# Designing an antibody Fv against a Leptolyngbyaceae anti-sigma factor antagonist

The target is an anti-sigma factor antagonist from Leptolyngbyaceae.

Target sequence: MTTMQTFYPKRILSSSTTGDLLDGITRSLEAGIANILVDFQHVMFMDSTGLSALVVALKRVRAVNGRLALCHLNGQAYMVLEHSGLDKVFEIYEAPEGFDRALANSPGEPLAK

Starting Fv, numbered sequentially along each chain: VH: QVQLKESGPGLVAPSQSLSITCTVSGFSLTSYDVNWVRQPPGKGLEWLGMISSDGSTYYNSALKSRLSISKDNSKSQVFLKMNSLHTDDTARYYCARSLLRVIDYWGQGTTLTVSS VL: DIQMTQSPASLSASVGETVTITCRASGNIDEVLAWYQQKQGKSPQLLVYYDFVRADGVPSRFSGSGSGTQYSLKINSLQPEDFGSYYCQHGYSYPLTFGGGTKLEIK

Predicted structure:
Amino acid sequence: MTTMQTFYPKRILSSSTTGDLLDGITRSLEAGIANILVDFQHVMFMDSTGLSALVVALKRVRAVNGRLALCHLNGQAYMVLEHSGLDKVFEIYEAPEGFDRALANSPGEPLAK
Amino acid sequence: QVQLKESGPGLVAPSQSLSITCTVSGFSLTSYDVNWVRQPPGKGLEWLGMISSDGSTYYNSALKSRLSISKDNSKSQVFLKMNSLHTDDTARYYCARSLLRVIDYWGQGTTLTVSS
Amino acid sequence: DIQMTQSPASLSASVGETVTITCRASGNIDEVLAWYQQKQGKSPQLLVYYDFVRADGVPSRFSGSGSGTQYSLKINSLQPEDFGSYYCQHGYSYPLTFGGGTKLEIK
Repeated sequence: MTTMQTFYPKRILSSSTTGDLLDGITRSLEAGIANILVDFQHVMFMDSTGLSALVVALKRVRAVNGRLALCHLNGQAYMVLEHSGLDKVFEIYEAPEGFDRALANSPGEPLAK
Repeated sequence: QVQLKESGPGLVAPSQSLSITCTVSGFSLTSYDVNWVRQPPGKGLEWLGMISSDGSTYYNSALKSRLSISKDNSKSQVFLKMNSLHTDDTARYYCARSLLRVIDYWGQGTTLTVSS
Repeated sequence: DIQMTQSPASLSASVGETVTITCRASGNIDEVLAWYQQKQGKSPQLLVYYDFVRADGVPSRFSGSGSGTQYSLKINSLQPEDFGSYYCQHGYSYPLTFGGGTKLEIK
């Protein structure tokens, strides 16, 4: 239950790149890997389309009792989350190790049937 | 404390032009977008357009030819102009702050009556 | 342009009941949907944004849900202060559009 799948969006998370991220996450969920990390280490810019894709991803992951986390947020991407109030909705870690520790301490929670 | 306040003429004759000023406080026009929304008496909300933090503008497709939105960042003011008024333009006009296309704070609104 | 179809246009319910208001978008809006409350004679106020996220200070009896083109606002255990009008709004693309509104009357 501590197995996770990490995704690395490209430098720009926007309408041209969000489809690949969502497809990848969906395939991971279909394969039974529901602990998902999105690592922003390469991301320089995220717009409202990128933000909405993260919300869609979160809902898809939660629908299968999984967990979605973000890490390595840069200043611009973090500012977008903070200003929209979504920094309080997502799990955010400085690095992947933060999510690894969180999964080990609190393995998945049940959802209502 | 975020506030927006609309100021306009109240009564205008048909075929003339409308000018409404939105004065904002508690935030910078370089950090947030401002939208114009109107509501005819007893009816729903209609988005008119917006000016973004960077100065880009977007307009309601049906009204685009009659609308102009501009701002003065140093005076914390946003301006709505609407030409060729007709009685169907009678409504309460709001300015409202947004970020990433989510409107979070609204002004009190100002009423415009278009009548001969 | 994306059109928002909101239903019902009016609704009458008693205190303590649970009500649901729906919005359908003419195209996919990727969860970029907000709900506003407008009390009689007042400006609209944000209740919910990005489908399910409650604005600060909004009671937990308000909840949003949906996906794709179909969205709902649910009000559990209706209170006297909840009467008024409710509007959905998509923020997926410009132009922004509102639903036609729902007038909620409390018996």

Nothing here was measured experimentally: the structures and binding effects are all computational predictions.

## The antibody loops against the target helices

Heavy-chain Leu99→Asp / light-chain Tyr50→Ile is predicted to weaken binding greatly. In the starting design, our initial reference, Leu99 rests against target His83, and Tyr50 covers target Leu51, Ser52, Val55 and Leu86. The candidate has no reliable docked structure. Losing a broad ring over a mostly nonpolar patch could be costly, as could putting a charge at the interface, but the two effects cannot be separated.

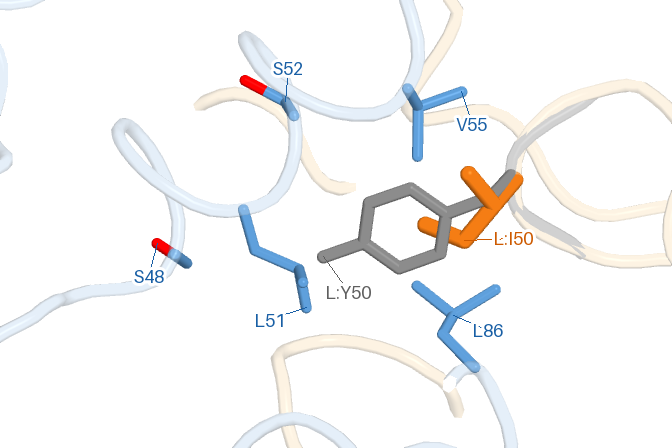
Light-chain Tyr50→Ile, overlaid on the reference pose near target Leu51, Ser52, Val55 and Leu86, with the old side chain gray, the new one orange and target residues blue. Only one of the repeated predictions is pictured each time, with dashes for its possible hydrogen bonds; the text follows the consensus of the predictions, so the two can differ.

With light-chain Glu31→Asp in place, predicted binding stays level. Glu31, in CDR-L1, touches target Val56 and forms a salt bridge with target Lys59. The shorter Asp gives up Val56 but lies against Lys59 and keeps the bridge, which probably explains the tie. The reference is unchanged.

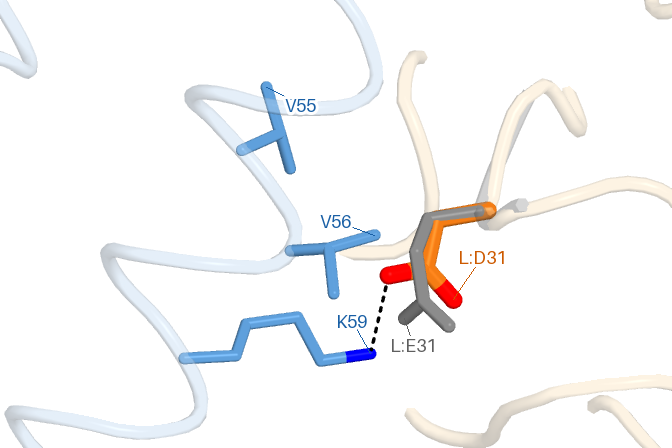
Light-chain Glu31→Asp beside target Val55, Val56 and Lys59.

Think of light-chain Asp30→Glu / Tyr50→Phe as neutral for predicted binding. Either acid at position 30 only grazes target Ser52 and Val56. Phe50 covers the same target residues as Tyr did, suggesting that the ring matters more than its hydroxyl. Neither mutation is kept.

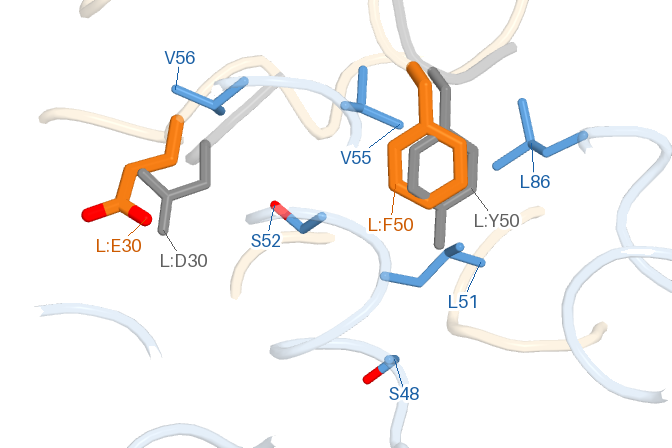
Light-chain Asp30→Glu / Tyr50→Phe with target Leu51, Ser52, Val55, Val56 and Leu86.

For the binder carrying light-chain Arg54→Leu, the computed association is on par with the reference. Although this position belongs to CDR-L2, neither side chain makes lasting contact with the target, so even removing a charge does little. Arg54 stays.

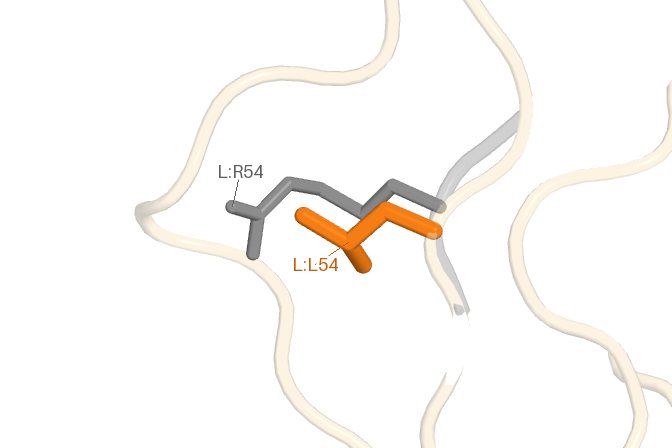
Light-chain Arg54→Leu, with no target residue near enough to draw.

## Around target Ser48, Ser52 and Lys59

The next candidate, heavy-chain Arg101→Asp / light-chain Asp51→Asn, is predicted to bind far more weakly than the reference. Arg101, in CDR-H3, hydrogen-bonds to target Ser48, while Asp51, in CDR-L2, forms a salt bridge with target Lys59. No convincing complex emerges after the change. Asp cannot replace a long hydrogen-bond donor, and neutral Asn cannot form a salt bridge, so either loss may be responsible.

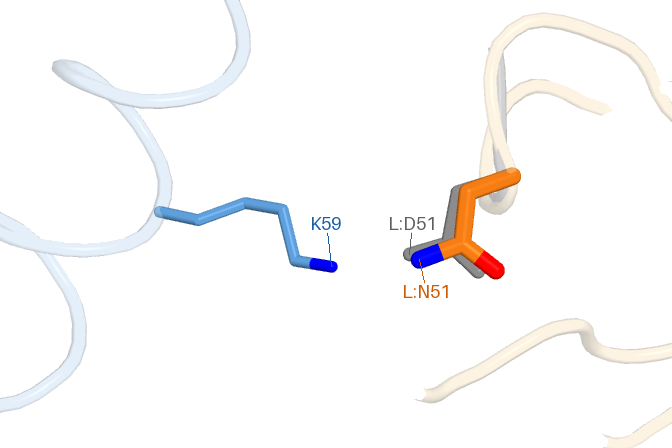
Light-chain Asp51→Asn, overlaid on the reference pose beside target Lys59.

The light-chain Val32→Tyr variant's modelled binding falls far short of the reference. Val32 only brushes target Ser52, which might suggest room to grow, yet with Tyr the Fv finds no dependable placement. The ring is probably too bulky for this space. The starting design remains the reference.

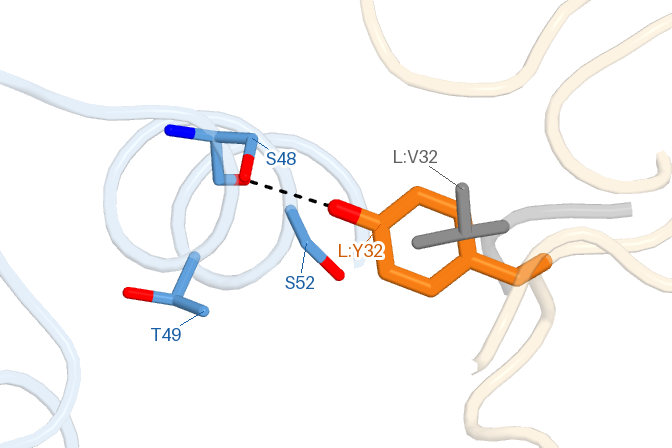
Light-chain Val32→Tyr near target Ser48, Thr49 and Ser52.

Light-chain Ile29→Glu / Glu31→Asp improves predicted binding, and this candidate becomes the reference. Position 29 has no persistent target contact before or after. Position 31 trades its Val56 contact and Lys59 salt bridge on the target for a backbone hydrogen bond with Lys59.

Elsewhere, heavy-chain Arg101 settles against target Ser48 and hydrogen-bonds to target Thr49, and light-chain Asp30 meets target Val56. Light-chain Val53 leaves target Leu86 and Val89, and light-chain Gly66 loses its backbone bond with Lys59. Since Asp31 alone was neutral, Glu29 seems to matter, by itself or in combination. It may reshape the loop or add negative charge near the target's Lys59 and Arg60.

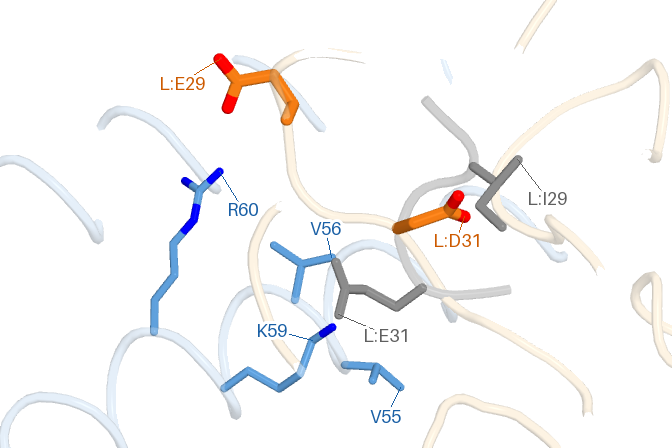
Light-chain Ile29→Glu / Glu31→Asp with target Val55, Val56, Lys59 and Arg60.

With heavy-chain Arg101→Lys in place, predicted binding rises, and the mutation joins the reference. Lys keeps the hydrogen bond to target Ser48 but loses Arg's packing there and its bond to target Thr49. Light-chain Gly66 regains its bond with target Lys59, and light-chain Tyr92 shifts from target Val56 to Thr49. The contacts do not clearly explain the gain, though a slimmer cation may let the loops settle better.

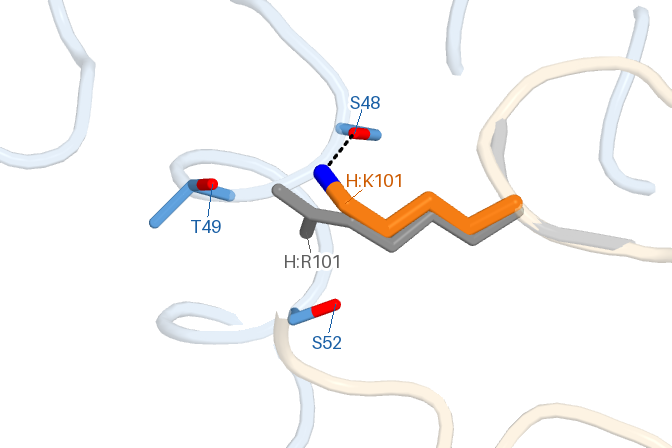
Heavy-chain Arg101→Lys beside target Ser48, Thr49 and Ser52.

## CDR-L2 and the target's His83–Ser84 edge

Think of light-chain Tyr49→Phe / Asp51→Lys as a large downgrade to predicted binding. Framework residue Tyr49 lies against target Ser84 and hydrogen-bonds to its backbone, and Asp51 pairs with target Lys59. The candidate yields no trustworthy binding geometry. Phe lacks the hydroxyl, and Lys would set one positive charge against another. Both are plausible causes, and neither mutation is kept.

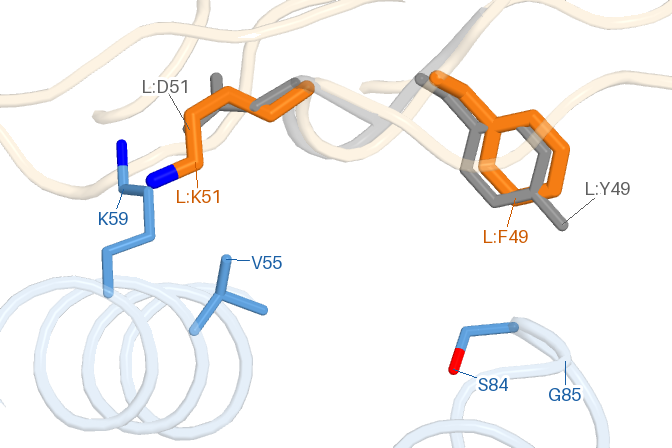
Light-chain Tyr49→Phe / Asp51→Lys, overlaid on the reference pose near target Val55, Lys59, Ser84 and Gly85.

For the binder carrying light-chain Asp51→Thr, the modelled association is disfavored relative to the reference. Close contact and a salt bridge with target Lys59 dwindle to a faint touch. Light-chain Val32 and Tyr92 also lose target Ser52 and Thr49, respectively. This single mutation isolates position 51 and suggests that its negative charge matters, consistent with the Asn and Lys candidates. Asp51 stays.

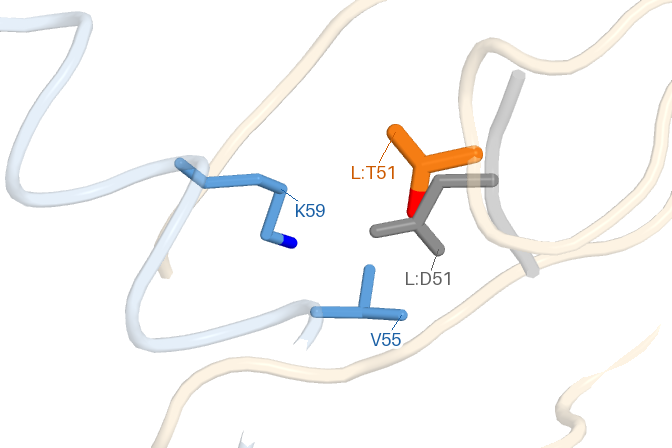
Light-chain Asp51→Thr beside target Val55 and Lys59.

Next comes heavy-chain Leu99→Ile, which is expected to bind about as strongly as the reference. Ile, branched closer to the backbone, only skims target His83, where Leu made firm contact. Heavy-chain Lys101 gains a hydrogen bond to target Thr49, light-chain Tyr92 moves from Thr49 back to target Val56, and light-chain Gly66 releases target Lys59. The gains and losses may cancel, and Leu99 stays.

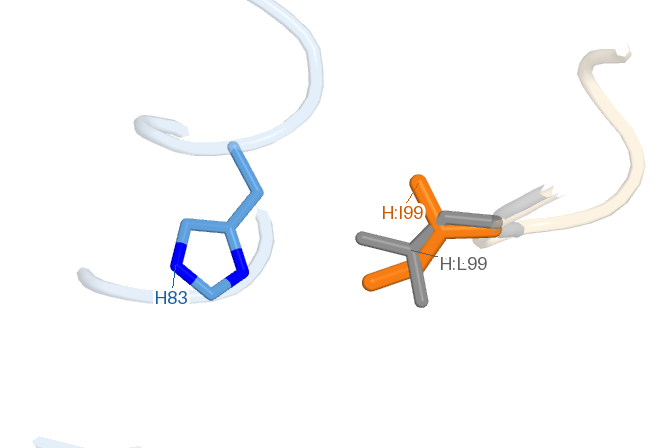
Heavy-chain Leu99→Ile beside target His83.

## CDR-H3 and the light-chain rim

The heavy-chain Lys101→Asn / light-chain Asp30→Phe variant badly underperforms the reference in predicted binding. The shorter Asn101 hardly reaches target Ser48 and loses the hydrogen bond. In the reference, Asp30 touches target Val56 and forms a salt bridge with target Arg60, whereas Phe30 lies against target Leu22. Light-chain Gly66 also loses its bond with target Lys59. The new nonpolar contact apparently cannot repay these losses.

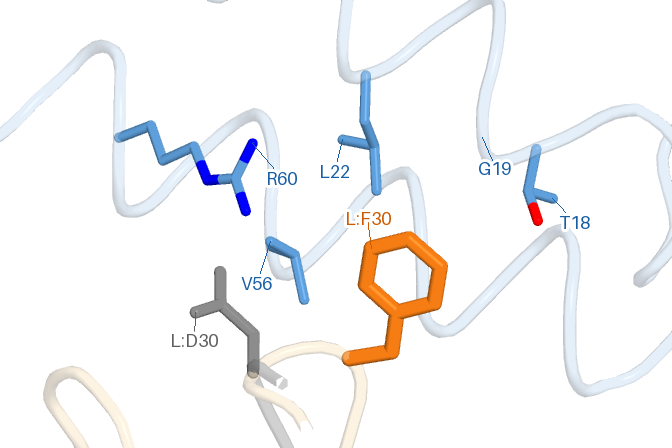
Light-chain Asp30→Phe among target Thr18, Gly19, Leu22, Val56 and Arg60.

Heavy-chain Leu100→Ser / light-chain Phe52→Asn sharply weakens predicted binding. Leu100 sits against target Ser48 and Val80, and Phe52 spans target Val55, Lys59 and Val89. With smaller polar residues at both positions, no credible docking remains. Lost hydrophobic burial is the likely reason, although we cannot tell which position contributes more.

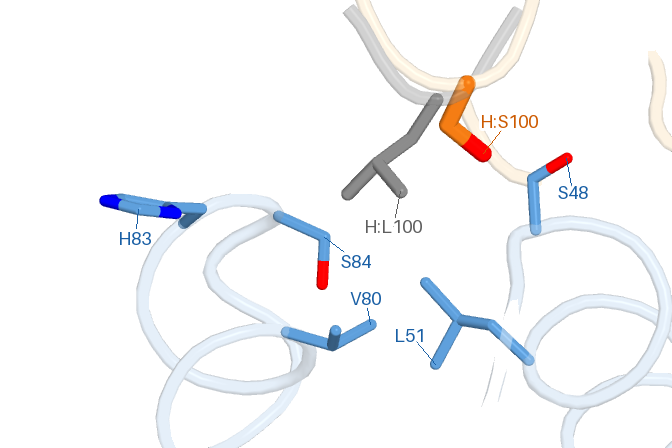
Heavy-chain Leu100→Ser, overlaid on the reference pose near target Ser48, Leu51, Val80, His83 and Ser84.

With light-chain Asp31→Lys / Tyr92→Arg in place, computed binding falls steeply. Lys31 retains the backbone hydrogen bond with target Lys59. Tyr92, in CDR-L3, rested on target Thr49 and Ser52, but Arg only grazes target Leu22, Ser52 and Val56. Heavy-chain Leu99 loses target His83, and light-chain Val32 and Gly66 lose target Val55 and Lys59, respectively. Added positive charge near target Lys59 and Arg60, the missing ring, or both may unsettle the interface.

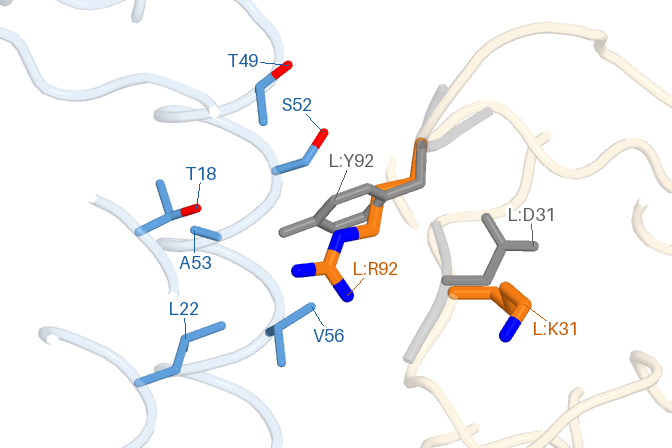
Light-chain Asp31→Lys / Tyr92→Arg with target Leu22, Thr49, Ser52 and Val56.

Think of heavy-chain Lys101→Leu as a downgrade to modelled binding. Leu cannot hydrogen-bond through its side chain and makes only glancing contact with target Ser48. Light-chain Val32 and Gly66 also part from target Ser52 and Lys59, respectively. Together with the Arg, Asp and Asn candidates, this suggests that position 101 suits a long, positively charged donor. Lys101 stays.

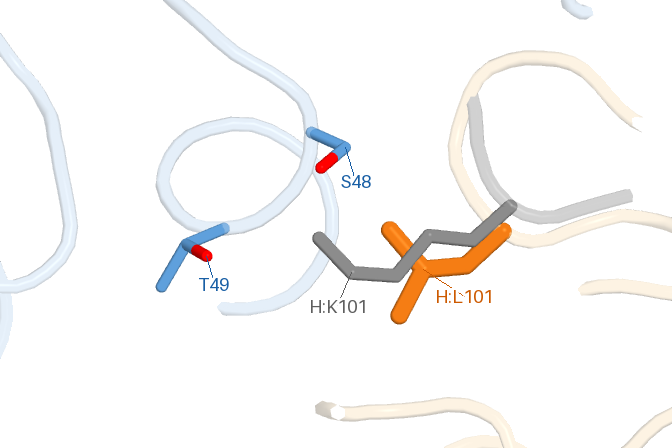
Heavy-chain Lys101→Leu beside target Ser48 and Thr49.

For the binder carrying light-chain Asp30→His / Val32→Thr, the predicted association is strongly disfavored relative to the reference. His30 exchanges the target Val56 contact and Arg60 salt bridge for a backbone hydrogen bond with target Ser52. Val32 fitted against target Ser52 and Val55, while Thr only brushes Ser52.

Light-chain Asp31 swaps its backbone bond for a salt bridge with target Lys59 and nestles against Lys59 and Val56, but light-chain Asp51 and Phe52 lose packing with target Lys59 and Val55, respectively. Removing an acid and a nonpolar contact together probably outweighs that compensation. The reference is unchanged.

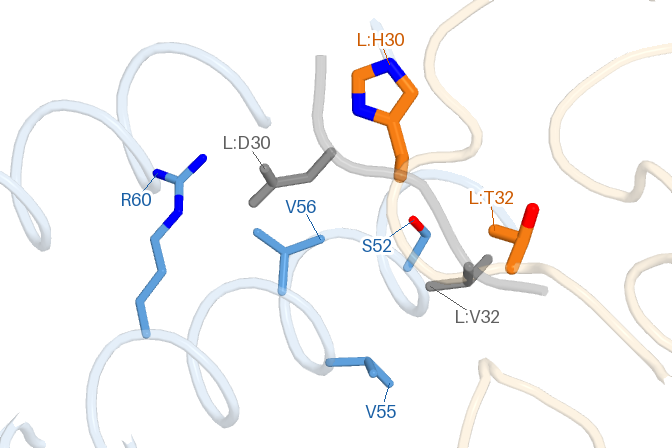
Light-chain Asp30→His / Val32→Thr with target Ser52, Val55, Val56 and Arg60.

## Facing target His83 and Ser52

The candidate with heavy-chain Leu99→Trp / light-chain Gly91→Ile is predicted to bind more strongly than the reference and replaces it. Trp99 keeps the contact with target His83, now with a broad aromatic surface. Ile91, in CDR-L3, lightly touches target Ser52, where Gly made no consistent contact.

Light-chain Val53 gains target Gly85 and Leu86, and light-chain Tyr92 gains target Val56. Heavy-chain Leu100 leaves target Val80, while light-chain Asp51 loses its packing and Gly66 its hydrogen bond with target Lys59. Better space filling may explain the improvement, but neither mutation can claim it alone.

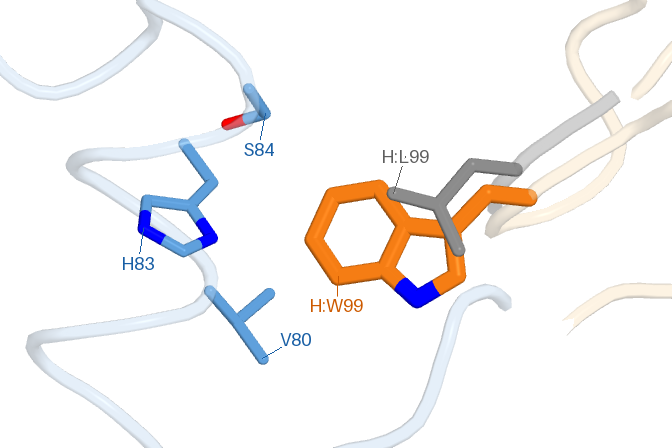
Heavy-chain Leu99→Trp near target Val80, His83 and Ser84.

The heavy-chain Trp99→Phe / light-chain Val32→Thr variant underperforms the reference in predicted binding and is set aside. Phe99 still meets target His83, and Thr32 keeps target Ser52 and Val55 while adding a hydrogen bond to Ser52. Heavy-chain Leu100 regains target Val80 and light-chain Gly66 regains target Lys59, but the newly gained contacts of light-chain Val53 and Tyr92 disappear. The smaller ring or the cost of burying a hydroxyl may outweigh the added hydrogen bonds.

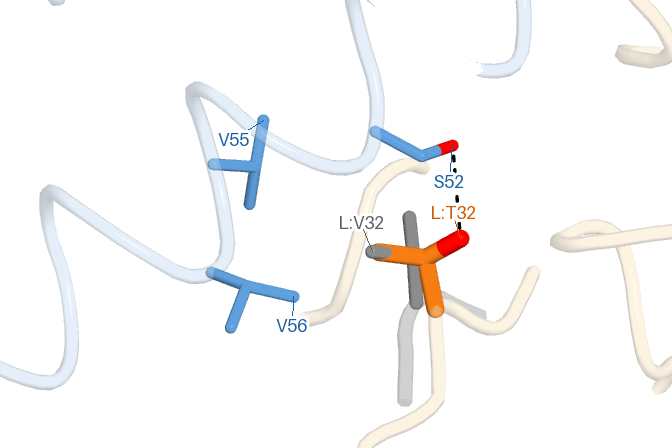
Light-chain Val32→Thr beside target Ser52, Val55 and Val56.

## The whole interface

The best design carries heavy-chain Leu99→Trp / Arg101→Lys and light-chain Ile29→Glu / Glu31→Asp / Gly91→Ile. It is predicted to bind far better than the starting Fv, with a confidently modelled interface.

Final sequence: VH: QVQLKESGPGLVAPSQSLSITCTVSGFSLTSYDVNWVRQPPGKGLEWLGMISSDGSTYYNSALKSRLSISKDNSKSQVFLKMNSLHTDDTARYYCARSWLKVIDYWGQGTTLTVSS VL: DIQMTQSPASLSASVGETVTITCRASGNEDDVLAWYQQKQGKSPQLLVYYDFVRADGVPSRFSGSGSGTQYSLKINSLQPEDFGSYYCQHIYSYPLTFGGGTKLEIK

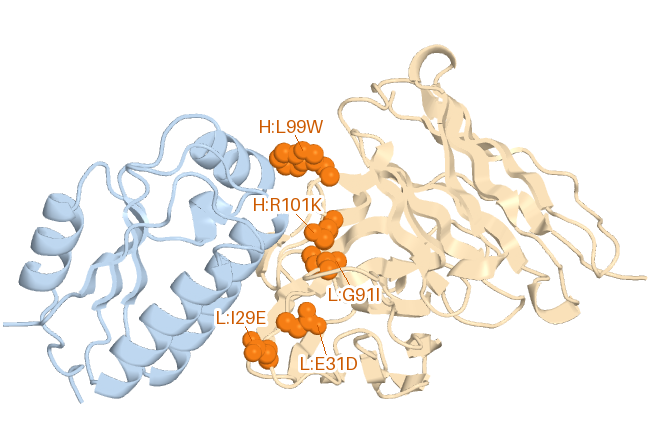
The final complex, with the target pale blue, the binder pale orange and side chains that differ from the start shown as orange spheres.

The predictions favor a hydrophobic center supplied by the light chain. Aromatic residues at 50 and 52, helped by Val53, cover target Leu51, Val55, Leu86 and Val89. A compact Val32 and the Tyr92 ring flank target Ser52, and Tyr49 offers a hydroxyl to the backbone of target Ser84.

Target Lys59 and Arg60 favor acidic light-chain partners, most clearly Asp51, along with Asp30 and the Glu29 / Asp31 pair. On the heavy chain, the models prefer Lys101 as a donor to target Ser48, nonpolar Leu100 beside it, and a hydrophobic residue at 99 against target His83, with Trp scoring its gain only alongside light-chain Ile91.

The predictions argue against neutralizing light-chain Asp51, putting a bulky ring at light-chain 32, or stripping the donor from heavy-chain 101. With less certainty, because these mutations came in pairs, they also discourage adding positive charge near target Lys59 and Arg60 and replacing the hydrophobic contacts with small polar side chains.